# Reviewing a helical minibinder against a nucleotidyltransferase

The target is a nucleotidyltransferase from Alphaproteobacteria, or possibly one domain of it.

Target sequence: MPIPDLTPFGVLPTGCYDCTLAEIQARYTTNQHRQELWTSFQQFLHWINNQPRPANCLIDGGFTSDKAAPKDIDVVFDLSGCNDGDRNHWFIVFMSQRNQIYIDYRVDFWVYYPGAGNDLRAFFEYVKPEEALVRGMQPQDRKGLLRVVL

Starting binder, a 74-residue helix pair: QEDLLEEAFELMAEVFDSFFDNIDELMDEFDKIGGPGVNTEEVADYHQRFTELFDEFEESIEEVEELFDELLAQ

Folding the sequences together gives this model.
Amino acid sequence: MPIPDLTPFGVLPTGCYDCTLAEIQARYTTNQHRQELWTSFQQFLHWINNQPRPANCLIDGGFTSDKAAPKDIDVVFDLSGCNDGDRNHWFIVFMSQRNQIYIDYRVDFWVYYPGAGNDLRAFFEYVKPEEALVRGMQPQDRKGLLRVVL
Amino acid sequence: QEDLLEEAFELMAEVFDSFFDNIDELMDEFDKIGGPGVNTEEVADYHQRFTELFDEFEESIEEVEELFDELLAQ
Repeated sequence: MPIPDLTPFGVLPTGCYDCTLAEIQARYTTNQHRQELWTSFQQFLHWINNQPRPANCLIDGGFTSDKAAPKDIDVVFDLSGCNDGDRNHWFIVFMSQRNQIYIDYRVDFWVYYPGAGNDLRAFFEYVKPEEALVRGMQPQDRKGLLRVVL
Repeated sequence: QEDLLEEAFELMAEVFDSFFDNIDELMDEFDKIGGPGVNTEEVADYHQRFTELFDEFEESIEEVEELFDELLAQ
């Protein structure tokens, strides 16, 4: 249950770690910039309050690393347990509002659900190549993800 | 040796860039046909194409990983 320490490369170790919003806040709001991102993320959570809830969501990216000033919080709604209507709702939000959500909340919003026999979650486990290079990682190295119920 | 590692990072960067470009194009196309107002059949087409982009990403990544694994095996 506890969020593990970062690897020597400064990212979460490979895996998916169940945690609470309070645990993420306590671990990662370590400076004023990160606190501002978290406050904006809380406004995003308020914005979705009257909308369908996914079973869980994933938090990843620079916010869950040792990066001092991440640009955003990467949020992925897990839609695998949703009925068709709820899945379409969030898919349409992704397709039509992802850019505005970033502008309004500094949330890099994505959706995830099983494709035709593919686990789309794997995309989120990779470290972007330029970041991996700077960190001394190999191109194929993966990082961990946080999983939270909203 | 170092050139080959740089090539692997460059290929990975190209895979990521292509994926993001394709997602952006899909989103732009979705907006042009009405965005939130599209019907169920239109949405189903975009679900299919969305998942296909992730499939293509994974296939491309596997190709780069195989190249890198071959390099390390030497």

The site runs from a target helix bearing N88, F91, I92 and M95, across W110, Y113 and F123, to Y126, P129 and the loop around P139. All structures and binding effects here are computed estimates that await experimental testing.

Each design is built on and compared with the template, the best binder so far. Substituted positions belong to the binder, and the residues they contact belong to the target.

## The ends of the site and the W110 surface

Design 1 carries L26F/V43Q/E65T. In the template, L26 touches M95, V43 touches I92, and E65 hydrogen-bonds to Y126. The combination is predicted to be strongly deleterious. The binder docks differently, with F26 against P139 and T65 against M95, suggesting that the original arrangement has lost support.

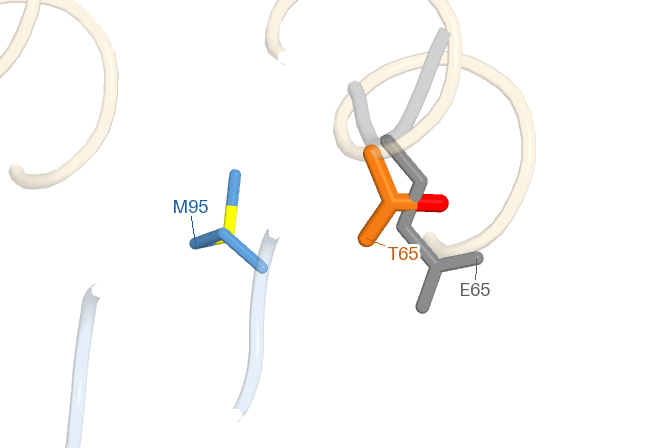
E65T near target M95, with the old binder overlaid on the new pose (old side chain gray, new orange, target blue). Throughout, dashed lines are the polar contacts of just the one model drawn; only those that persist from model to model count as bonds in the text.

Design 2, F9I/L26Y/P36L, changes a ring lying against P129, L133 and P139, the leucine on M95, and a loop proline beside I92 and S96. The predicted effect is strongly deleterious. The binder cannot be placed reliably, so no contacts explain the result.

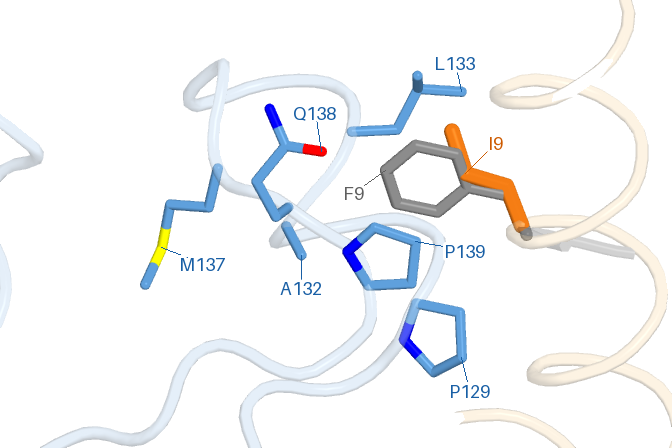
F9I overlaid on the earlier pose, near target P129, A132, L133 and P139.

In design 3, F20W/D31Y/D55N, the original F20 meets W110, F123 and K128, D31 has no consistent partner, and D55 hydrogen-bonds to N118. This set is predicted to be neutral, and the template stays. W20 still covers W110 and F123 while N55 keeps the hydrogen bond, so similar chemistry probably does the same job.

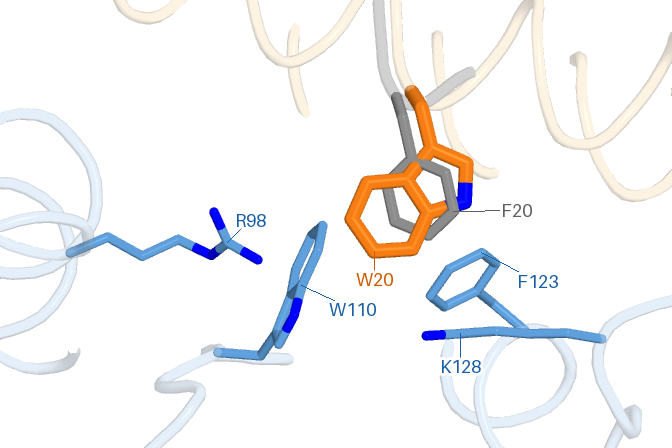
F20W among target R98, W110, F123 and K128.

## Around F91 and M95

Design 4, F19Y/L26I/H47I, alters F19 on W110 and F123, L26 on M95, and a histidine that hydrogen-bonds to N88 and Y113. It is predicted to be strongly deleterious. Y19 loses W110, I26 only grazes M95, and I47 touches F91 and Y113 without either hydrogen bond. Any of these losses may contribute.

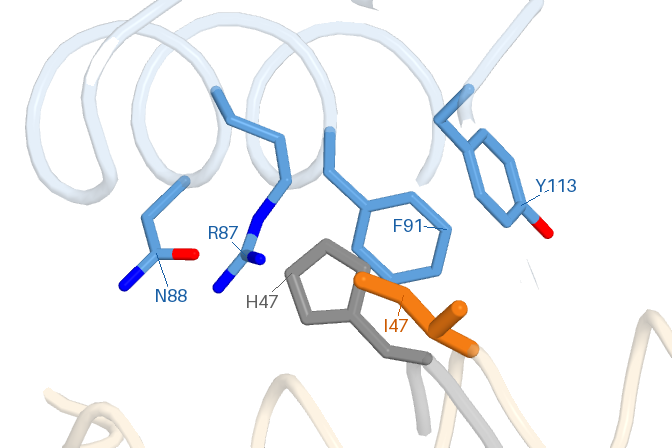
H47I beside target R87, N88, F91 and Y113.

Design 5, L26W/P36N, replaces the leucine on M95 and the proline on I92 and S96. The prediction is strongly deleterious. Although W26 reaches F91, F94 and M95, N36 disengages and binder M27, F30 and Y46 lose contacts. The bulky indole may displace its neighbors, or the loop may need proline's rigidity.

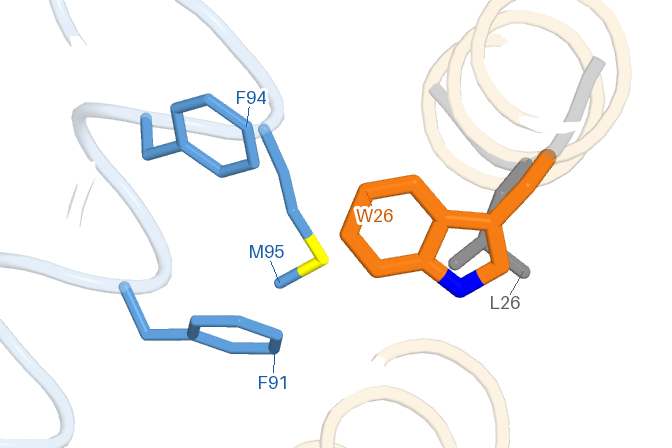
L26W with target F91, F94 and M95.

Design 6 introduces I23Q/F50K/E58R. I23 rests on W110, F50 sits among F91, F94, V111 and Y113, and E58 lightly brushes N118, D119 and A122. Together these are predicted to be strongly deleterious. The binder relocates, bringing Q23 and K50 to Y126 and R58 near the positive R98 and K128. The cost of burying polar groups on the original hydrophobic surface is a plausible cause.

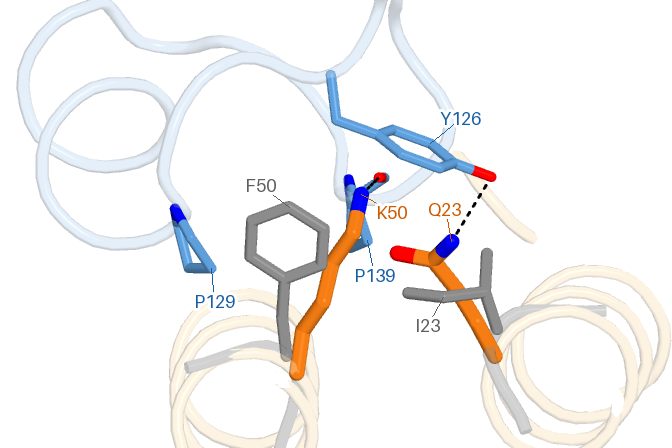
F50K and I23Q near target Y126, P129 and P139, with the old binder overlaid on the new pose.

Design 7, F19L/F30K, replaces one ring on W110 and F123 and another on I92, M95 and S96. The pair is predicted to be strongly deleterious. No dependable binding mode emerges, so lost aromatic packing is only a tentative explanation.

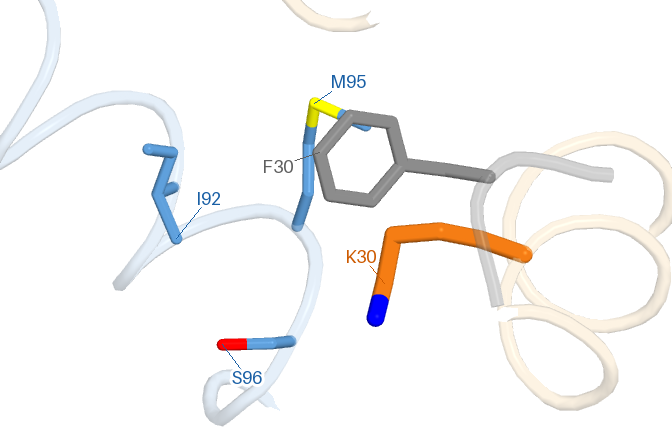
F30K with target I92, M95 and S96.

Design 8 makes I23L/L26H/F30V, where I23 contacts W110 and both L26 and F30 contact M95. Its predicted effect is also strongly deleterious. The binder's placement is too uncertain to interpret, though reduced hydrophobic cover over M95 could matter.

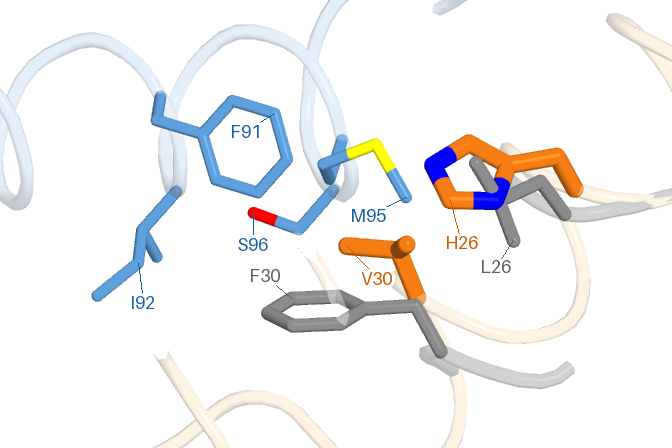
F30V and L26H overlaid on the earlier pose, near target F91, I92, M95 and S96.

## The aromatic center and its flanks

Design 9, F20V/F50I, exchanges the rings facing W110 and F123 (F20) and the F91–Y113 surface (F50) for branched aliphatic groups. This is predicted to be strongly deleterious. V20 loses touch with the target, I50 reaches only F91 and M95, and binder H47 loses its hydrogen bonds. Shrinking both side chains probably leaves the center underfilled.

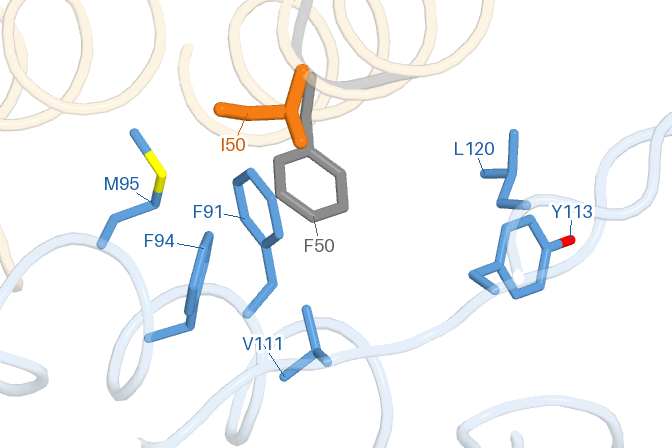
F50I among target F91, F94, M95, V111 and Y113.

Design 10, F9L/V43I, changes the ring spanning P129, A132, L133, Q138 and P139, and the valine on I92. The pair is predicted to be beneficial and becomes the template. L9 keeps those partners except Q138, I43 adds N88, and binder E58 now hydrogen-bonds to Y126. A better fit at either end could be responsible.

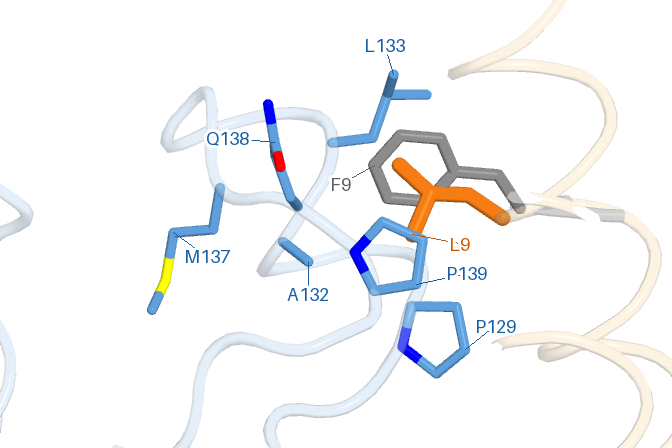
F9L beside target P129, A132, L133 and P139.

In design 11, E6Q/A8S/Y46E, the original E6 and A8 merely skim L133 and P139, while Y46 lies against F91 and M95. The outcome is predicted to be deleterious. Q6 has no lasting contact, S8 still skims P139, and E46 retains only F91. A carboxylate likely suits this nonpolar patch less than a ring does.

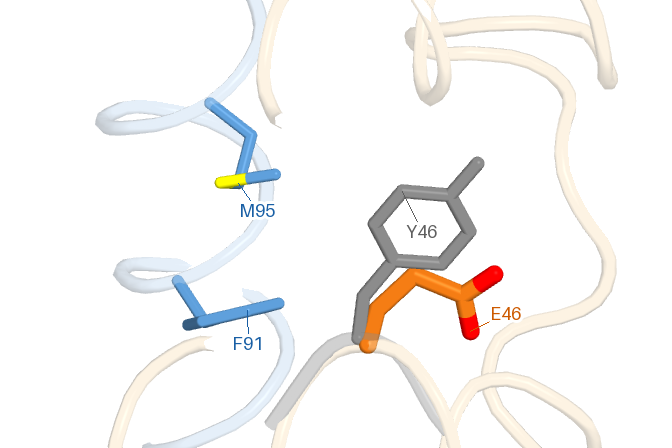
Y46E next to target F91 and M95.

Design 12 carries H47K/E58F/F68Y. H47 hydrogen-bonds to N88 and Y113, E58 to Y126, and F68 lies along Q138, P139 and Q140. Predicted to be beneficial, all three substitutions join the template. K47 keeps a bond to N88 and uses its backbone to bond with Y113, while Y68 retains P139 and Q140. F58 spreads across N118, L120, A122, F123 and Y126. That added burial is an attractive explanation, although no design isolates it.

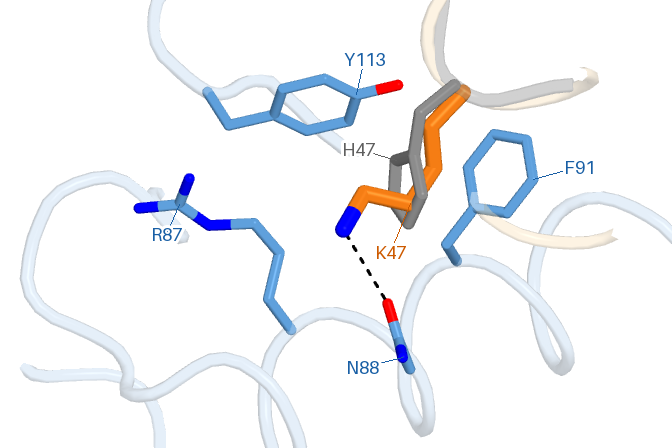
H47K beside target R87, N88, F91 and Y113.

Design 13, M12K/F50I, replaces a methionine on P129 and P139 and the ring contacting F91, F94, W110, V111 and Y113. The predicted effect is neutral, and neither substitution is kept. I50 again reaches only F91 and M95. K12 holds the methionine's contacts and hydrogen-bonds to the P139 backbone, though near the positive R142. Either K12 compensates or this template tolerates isoleucine.

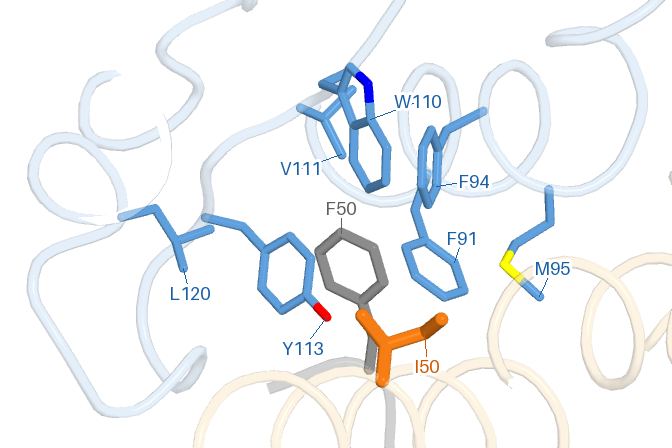
F50I among target F91, F94, M95, W110 and Y113.

Design 14, M27W/F50V, changes the same ring along with the methionine on M95 and R98. It is predicted to be deleterious. W27 adds F94 and W110, but V50 touches only F91 and M95, and binder F20 loses F123. Valine may be too small, or tryptophan may disturb nearby packing.

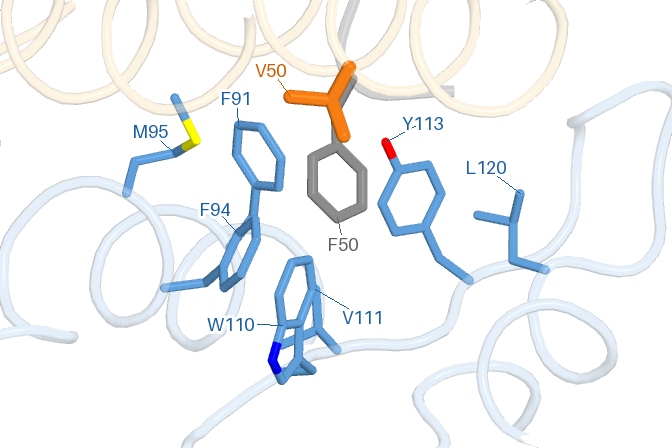
F50V among target F91, F94, M95, W110 and Y113.

## The polar rim and the F123 surface

Design 15, I43N/E65K, replaces the isoleucine on N88 and I92 and a glutamate that now forms a salt bridge with R142. The prediction is strongly deleterious. The binder adopts another orientation, with N43 grazing Q138 and K65 against F94 and M95, near R98. Lost hydrophobic contact and reversed charge could both disfavor the original pose.

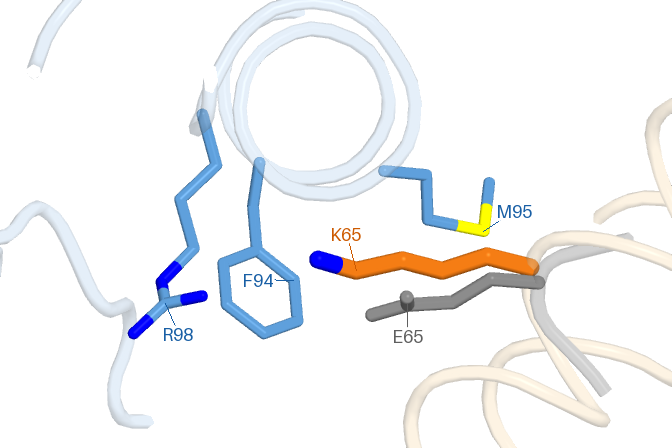
E65K near target F94, M95 and R98, with the old binder overlaid on the new pose.

Design 16 makes L26I/D31N/F54Y. L26 touches M95, D31 is unengaged, and F54 nestles against W110, L120 and F123. This combination is predicted to be deleterious. N31 gains hydrogen bonds to S96 and the M95 backbone, but I26 scarcely reaches M95, and both Y54 and binder I23 lose W110. The polar gains apparently fail to repay the lost packing.

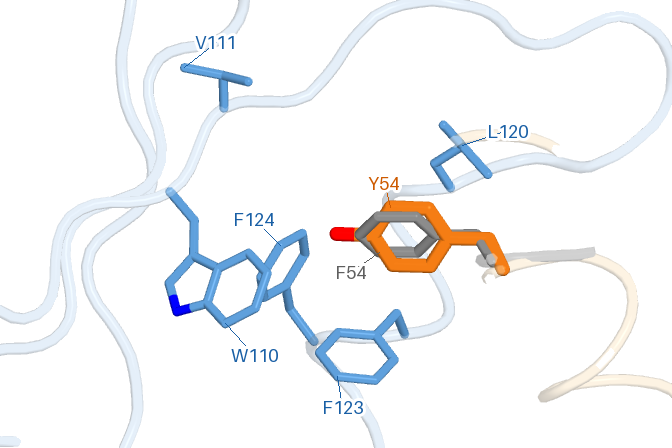
F54Y among target W110, V111, L120, F123 and F124.

## The whole interface

Design 12 is the best predicted binder, differing from the start by F9L/V43I/H47K/E58F/F68Y.

Final sequence: QEDLLEEALELMAEVFDSFFDNIDELMDEFDKIGGPGVNTEEIADYKQRFTELFDEFFESIEEVEELYDELLAQ

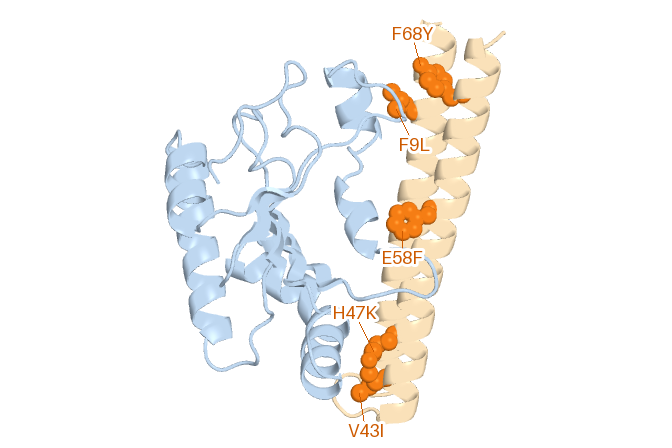
The final complex, with the target pale blue, the binder pale orange and side chains changed from the start as orange spheres.

Because substitutions always come in groups, preferences at single positions are inferences. The predictions favor a continuous hydrophobic binder face: F19, F20, I23 and F54 over the target's W110–F123 surface, F57 and F58 against F123 and Y126, and L26, M27 and F30 around M95. Beside target F91, they favor a ring at binder position 46 and phenylalanine at 50, where isoleucine is tolerated in one context.

Toward the edges, the favored binder has leucine at 9, isoleucine at 43, a hydrogen-bonding side chain at 47 for target N88, another at 55 for N118, an acid at 65 opposite R142, and a ring at 68 against P139.

The predictions argue against placing charged or polar groups on the central hydrophobic surface and against shrinking several of the rings that cover it at once. They also favor retaining binder L26 and P36, since every design replacing either is predicted to be deleterious, even when it gains contacts.